The target is a DUF2577 domain-containing protein from unclassified Lachnospiraceae: MKKKILDLMKTEFLKNLSLADLELLEGEEGEIKKRDANGIETGDIEHFAKILVEVKKGNGALSRLQIPVKIPNGKLKFKSEEIENGTQSYLVYFKDLEISFIDSKGNAYFRAKDYEIEEDKNDDFK

The starting design is a 64-residue minibinder with three helices: NDLEEFFRFLKMFVKWAKEQKKRTGSDDFLEFIFNMLEEVSEYFDEDERKKIYKYLDELIRLLQ

Folding the sequences together gives this model.
């Protein structure tokens, strides 16, 4: 019974998040060296992108929440310098965004299959 | 443990409410959490409600 209530709360949160405008804050690429069943490096490398987005101001109760999202096998589709220097602003659209795991400390690990960006033309002033 | 997953979810929400308060001065997300909890609280028995409110009291101290 409590599982159904938890699922309703998760659904409501993700619904509100999907309706919000998400602004790109930063990103990085990373690598994990794959190991075989014996813990020995195989020579294979798993690449991933990790991007941080913020719910834009004016998007209701979720406004200004910051959500880190991991994209397995992903790459950055922007230059980090442009974001850090404020010369570009992007909106982010995720493909198959989900909450992968919530640990005992309350950290949520979001994951998406892919993402797309669009220049944020409504960001006239910083 | 169904309550354990529920409390992990609550902890996540409260951490975000703290961050939103710090960034904006607003309690909008904290208020969202309490409104949602009020709507679902009737589905818990009396002992479960006491545990939830005790945990929320501890979490509110973390927002200070």
């Amino acid at each position: 019974m409590k599982k159904k209530i938890l699922d309703l709360m998760k659904t409501e949160f993700l619904k509100n998040l999907s309706l919000a405008d998400l602004e790109l804050l930063e990103g990085e690429e990373g690598e994990i060296k794959k190991r075989d069943a014996n813990g020995i490096e195989t020579g294979d490398i798993e690449h991933f992108a990790k991007i941080l987005v913020e719910v834009k101001k004016g998007n209701g109760a979720l406004s200004r929440l910051q959500i880190p999202v991991k994209i397995p096998n992903g790459k950055l589709k922007f230059k980090s310098e442009e974001i850090e220097n404020g010369t570009q602003s992007y909106l982010v659209y995720f493909k198959d965004l989900e909450i992968s795991f919530i640990d005992s400390k309350g950290n949520a690990y979001f994951r998406a299959k892919d993402y797309e960006i669009e220049e944020d033309k409504n960001d006239d002033f910083k | 443990n169904d309550l354990e997953e529920f409390f992990r979810f609550l902890k996540m929400f409260v951490k975000w409410a703290k961050e939103q308060k710090k960034r904006t001065g607003s309690d909008d997300f904290l208020e969202f959490i309490f409104n949602m909890l009020e709507e679902v609280s009737e589905y818990f028995d009396e002992d479960e409600r006491k545990k939830i409110y005790k945990y929320l009291d501890e979490l509110i101290r973390l927002l200070q």

The site combines a helical face of the target, carrying Ile5, Leu6, Met9 and Phe13, with two stretches of loop and strand, Ala61 to Ile67 and Ile99 to Phe110. It offers greasy side chains to cover and backbone groups to hydrogen-bond with, and the binder meets it mainly through its first two helices. Every structure and outcome here is a computed prediction, and nothing has been measured in the lab.

The first mutant puts leucine in place of the binder's Glu5 and glutamine in place of its Met36. It comes out about level with the starting design, which remains the baseline, meaning the best design so far. Leu5 only grazes target Leu6, while Gln36 keeps the methionine's contact with target Glu12 but lets go of Met9. That thinner packing carries no clear predicted cost.

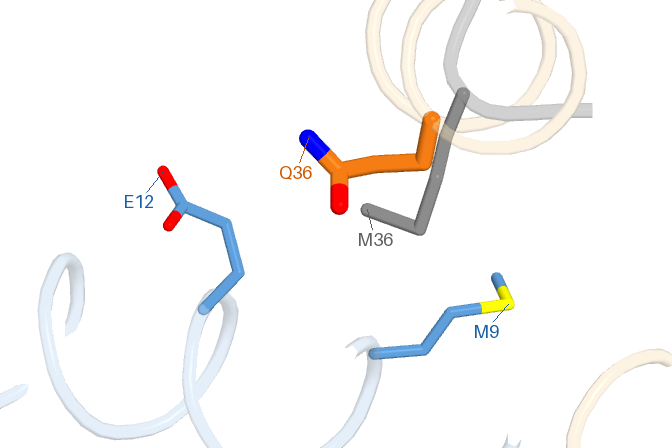
Glutamine in place of Met36 near target Met9 and Glu12, with the old side chain gray, the new one orange and target residues blue. Each close-up shows one of several predicted models, with close polar atoms joined by dashes; the description keeps to bonds found in a majority of the models.

With isoleucine in place of Glu5 and leucine in place of Arg23, both in the binder's first helix, predicted affinity is lower. The mutant has no reliable placement on the target. In the baseline, Arg23 hydrogen-bonds to target Gln66 and the backbone of Arg64, which a leucine side chain cannot do, though the replacement at position 5 may also contribute.

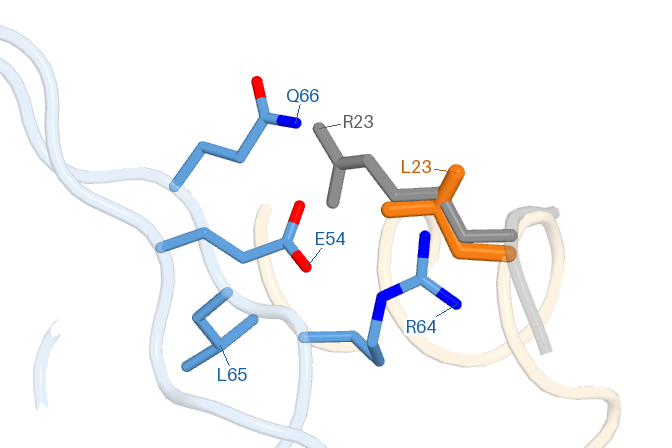
Leucine in place of Arg23, with target Arg64, Leu65 and Gln66.

Phenylalanine in place of the binder's Arg8 leaves the prediction essentially unchanged and is not kept. The ring lies against target Ile102, Asp103 and Ser104 as arginine does, but gives up the hydrogen bond to the Ile102 backbone. Binder Lys11 also loses its bond to the Ser104 backbone. Nonpolar packing may make up the difference.

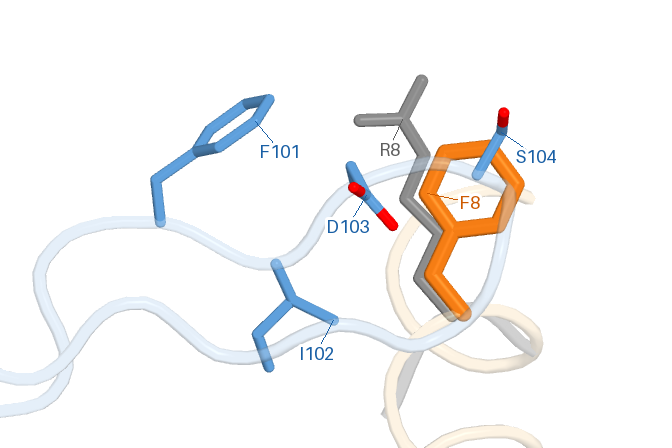
Phenylalanine in place of Arg8, beside target Ile102, Asp103 and Ser104.

Valine in place of Phe6, in the binder's first helix, comes out ahead and becomes the baseline. Either side chain touches target Met9, but with valine present, binder Leu10 reaches Met9 too, binder Phe9 meets target Ile99, and binder Phe32 meets target Phe13. A few other contacts drop away. Plausibly, shedding the bulky ring lets its neighbors settle against the target.

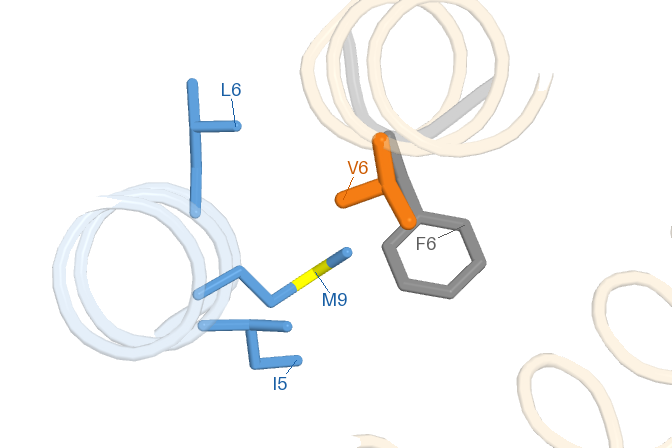
Valine in place of Phe6, with target Ile5, Leu6 and Met9.

The next mutant has prolines in place of the binder's Leu10 and Thr24, tyrosine in place of Phe29 and histidine in place of Phe32. The predicted loss is large, and no dependable bound arrangement emerges. Proline interrupts helical hydrogen bonding, so the first helix may suffer. The other replacements add polarity to second-helix rings that cover target Phe13 and Leu62. These effects cannot be separated.

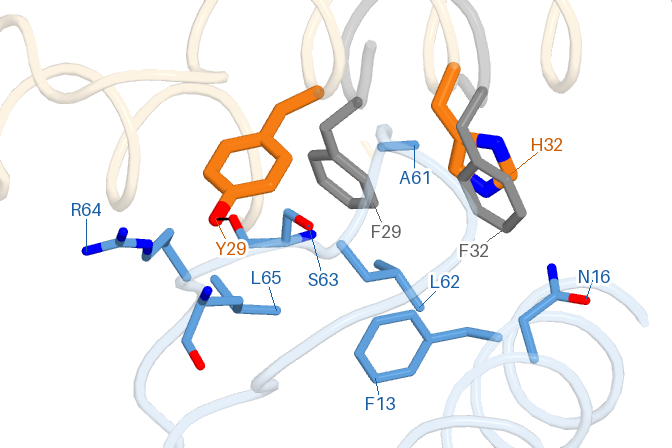
Tyrosine in place of Phe29 and histidine in place of Phe32, with target Phe13, Asn16, Leu62 and Leu65.

Glutamate in place of Asp28, in the binder's second helix, makes no real difference by the score, so the baseline stands. The longer acid turns a glancing touch on target Ala61 into a fuller contact, while small gains and losses occur elsewhere. Reaching a little farther here seems to offer little.

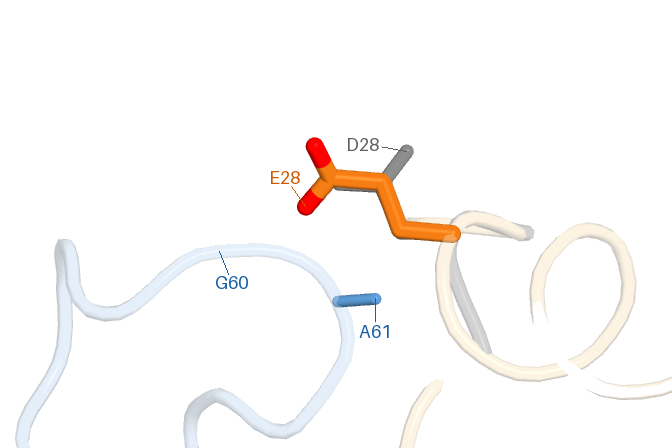
Glutamate in place of Asp28, beside target Gly60 and Ala61.

Another mutant combines asparagine in place of the binder's Asp2, arginine in place of Lys15, isoleucine in place of Phe29 and lysine in place of Glu48. It comes out behind in the prediction. Arg15 preserves the lysine's hydrogen bonds, but Ile29 loses the ring's contacts with target Phe13, Leu62 and Leu65. Reversing the charge at position 48, in the third helix, also removes a salt bridge to target Lys2. Either loss could matter.

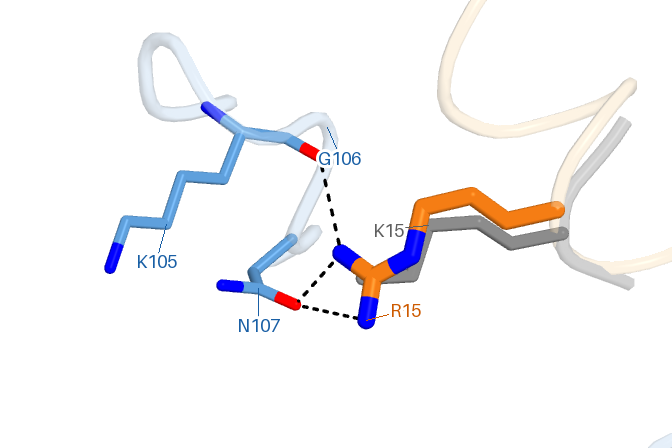
Arginine in place of Lys15, with target Lys105, Gly106 and Asn107.

Tryptophan in place of the binder's Leu10 is predicted to diminish binding sharply. The leucine sits in the first helix against target Met9, whereas the mutant cannot be placed with any certainty. There may be no room for so large a ring, though there are no trustworthy new contacts to confirm it.

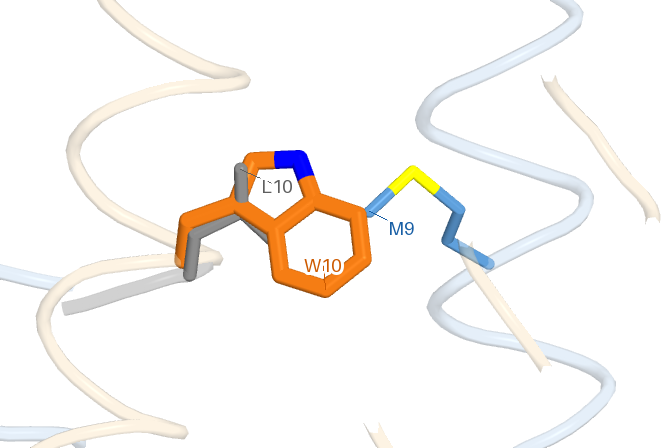
Tryptophan in place of Leu10, with target Met9.

Leucine in place of Trp16 and arginine in place of Lys21, both in the binder's first helix, give a predicted gain and join the baseline. Tryptophan spans target Phe13, Leu65, Ile67 and Phe110, while leucine keeps only Ile67. However, binder Lys15 now rests against target Gly106, and binder Gln20 against Leu65, suggesting that the helix seats more comfortably. Position 21 has no lasting target contact either way, but its contribution is not tested separately.

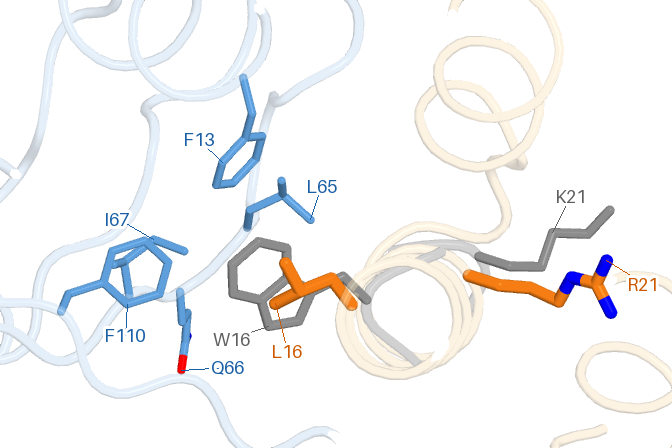
Leucine in place of Trp16 and arginine in place of Lys21, with target Phe13, Leu65, Ile67 and Phe110.

Next come phenylalanine in place of the binder's Glu5, tyrosine in place of Phe9, arginine in place of Lys15 and histidine in place of Phe44. Predicted affinity holds about steady, and none is kept. Phe5 still meets target Leu6, and Tyr9 trades target Met9 for Ile99. Arg15 loses the hydrogen bond to the target's Lys105 backbone, while His44 gains one to its Ile5 backbone. The exchanges may roughly cancel.

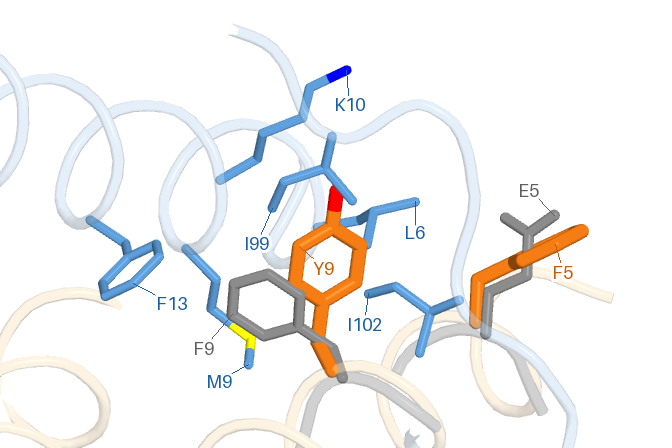
Tyrosine in place of Phe9 and phenylalanine in place of Glu5, with target Leu6, Met9, Ile99 and Ile102.

A mutant with tyrosine in place of the binder's Asp2 and tryptophan in place of Arg23 is far inferior by the score. Tyr2 lies against target Lys2 and Lys3, but Trp23 finds no stable partner, giving up arginine's contacts with target Arg64 and Gln66. Binder Arg8 and Lys15 also lose hydrogen bonds to the target backbone. Arginine's flexible, polar reach may be worth having despite the nearby positive charge of Arg64.

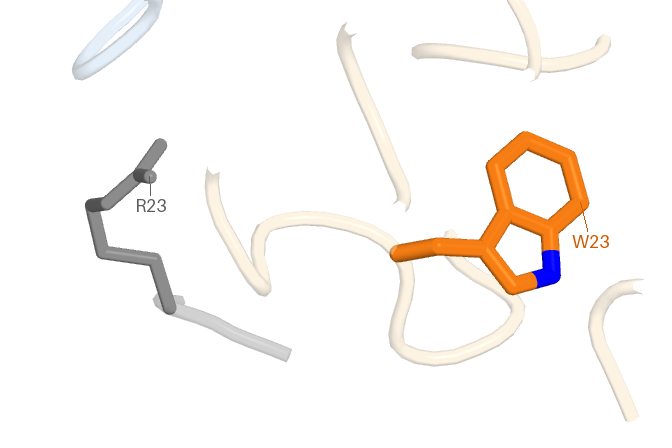
Tryptophan in place of Arg23, with the old binder laid onto the new pose.

Valine in place of Phe29, in the binder's second helix, brings a large predicted loss. The phenylalanine covers target Phe13, Leu62 and Leu65, while valine merely brushes Ala61 and Leu65. Because this replacement comes alone, it points directly to position 29. Being greasy is apparently not enough without the reach to fill this patch, which also fits the earlier isoleucine mutant.

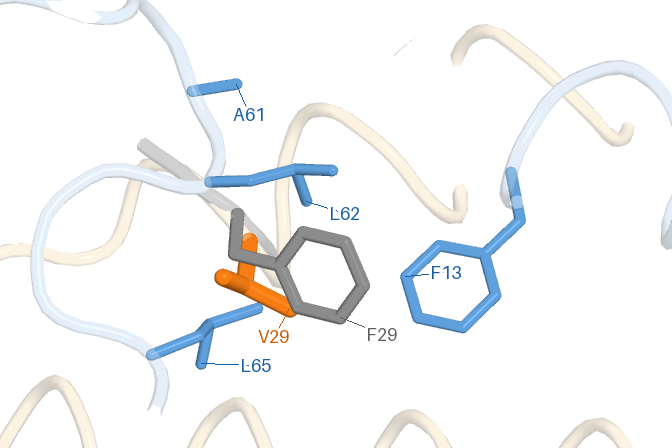
Valine in place of Phe29, with target Phe13, Ala61, Leu62 and Leu65.

With threonine in place of Leu16 and tyrosine in place of Gln20, the binder comes out far behind in the prediction. The short, polar threonine loses target Ile67 and only skims Leu65. Tyr20 retains the hydrogen bond to the target's Ser63 backbone but not the one to Ala61. Both replacements could loosen this end of the first helix.

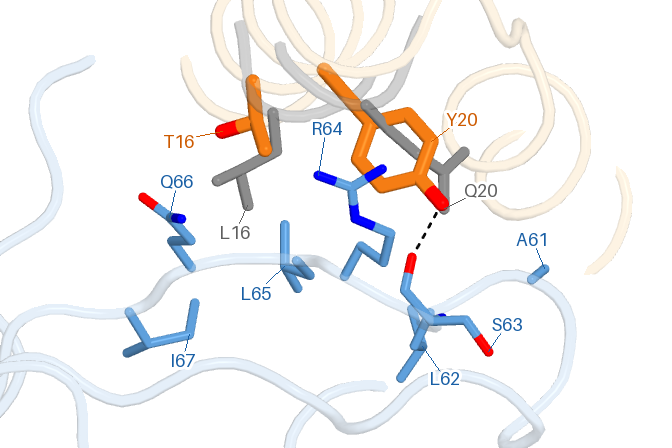
Tyrosine in place of Gln20 and threonine in place of Leu16, with target Ala61, Ser63, Leu65 and Ile67.

Isoleucine in place of the binder's Met12, together with alanine in place of Leu16, makes predicted affinity much lower. Ile12 keeps the methionine's target partners, Ile102, Gly106 and Ala108, and adds Asn107, but Ala16 falls short of Ile67. Binder Arg8 and Lys11 lose their bonds to the target backbone as well. Position 16 may have a minimum useful size, although neither alanine nor threonine is tested alone.

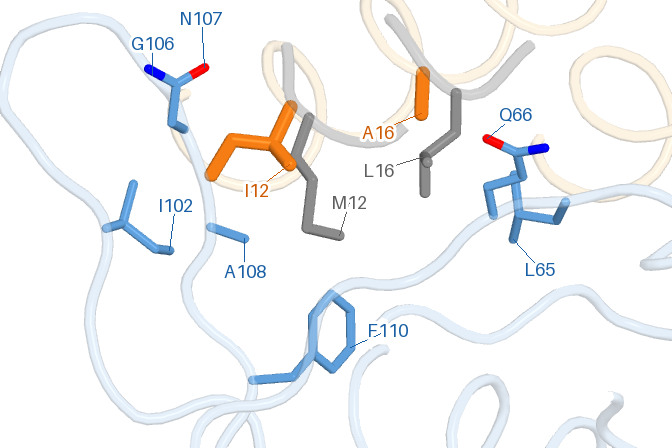
Isoleucine in place of Met12 and alanine in place of Leu16, with target Leu65, Ile102, Gly106 and Ala108.

Leucine in place of the binder's Phe13 and histidine in place of its Gln20 are together predicted to diminish binding. Leu13 still touches the target's own Phe13. His20, like the tyrosine before it, bonds to the backbone of target Ser63 but misses Ala61, and binder Arg8 loses its bond to target Ile102. The contacts make position 20 the likelier cause.

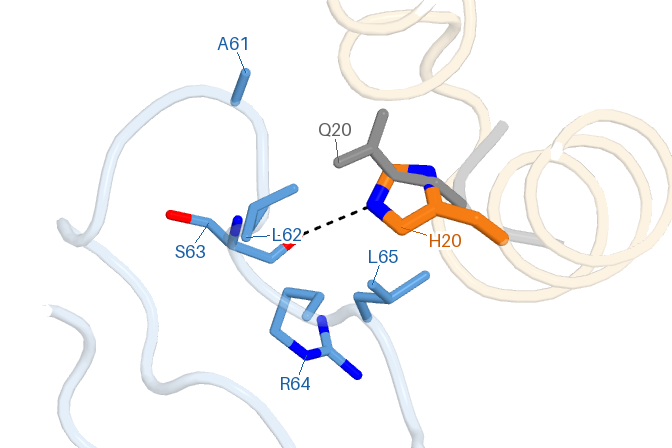
Histidine in place of Gln20, with target Ala61 through Leu65.

Leucine in place of the binder's Phe13 appears again, now with aspartate in place of Ser26, leucine in place of Met36 and lysine in place of Tyr43. This mutant is superior by the score and becomes the baseline. In the second helix, Leu36 keeps target Met9 and adds Glu12, while Lys43 keeps target Ile5 and adds Leu8, presumably using its long hydrocarbon stem. Asp26, in a loop, makes no persistent target contact.

Leu13 holds on to target Phe13, which binder Met12 and Phe32 now also touch, and binder Arg23 regains its hydrogen bond to target Gln66. A better overall fit is plausible, but no single replacement can claim the gain.

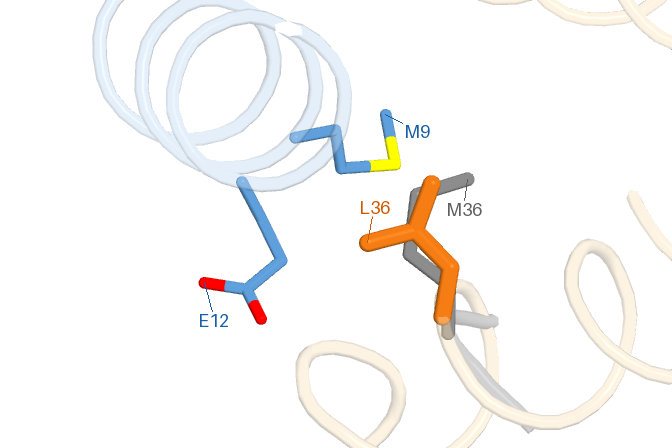
Leucine in place of Met36, with target Met9 and Glu12.

Threonine in place of the binder's Gln20 comes out behind in the prediction. It rests against target Arg64 but loses glutamine's contact with Leu65 and its hydrogen bonds to the Ala61 and Ser63 backbone. Threonine is polar too, yet probably too short to bridge that loop. Alongside the tyrosine and histidine mutants, this suggests that glutamine's length and amide tip both count.

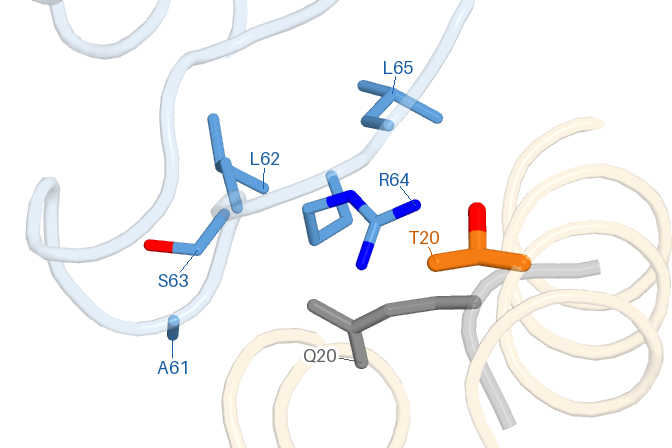
Threonine in place of Gln20, with target Ala61, Ser63, Arg64 and Leu65.

The best design overall therefore has valine in place of Phe6, leucines in place of Phe13, Trp16 and Met36, arginine in place of Lys21, aspartate in place of Ser26 and lysine in place of Tyr43. It comes out far ahead of the start in the prediction, with a confidently modelled interface.

Its sequence is: NDLEEVFRFLKMLVKLAKEQRKRTGDDDFLEFIFNLLEEVSEKFDEDERKKIYKYLDELIRLLQ

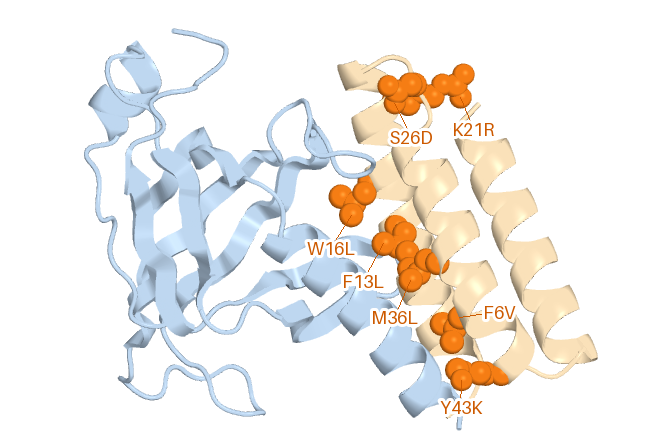
The whole final complex, with the target pale blue, the binder pale orange and side chains that differ from the start as orange spheres.

Against this target, the predictions favor a hydrophobic center with side chains sized to fit. Binder Phe29 is best left spanning target Phe13, Leu62 and Leu65, with Phe32 beside it. Moderate aliphatic side chains suit the first helix: valine at 6 and leucine at 10 have support from single replacements, and leucines at 13 and 16 from combined ones. Binder Phe9 and Met12 link the target's helical face to its Ile102 region, while Leu36, Val40 and Lys43 line that face.

Around this center, the predictions favor long polar side chains that reach the target backbone, most clearly Gln20 and, less certainly, Arg23. Binder Arg8, Lys11 and Lys15 bond along target Ile102 to Asn107, though position 8 tolerates a ring, and binder Glu48 pairs with target Lys2. The clearest things to avoid are a small side chain at 29, a bulky ring at 6 or 10 and a short side chain at 20. Combined replacements also argue against prolines in the first helix, very small residues at 16, rings at 20 and hydrophobic residues at 23.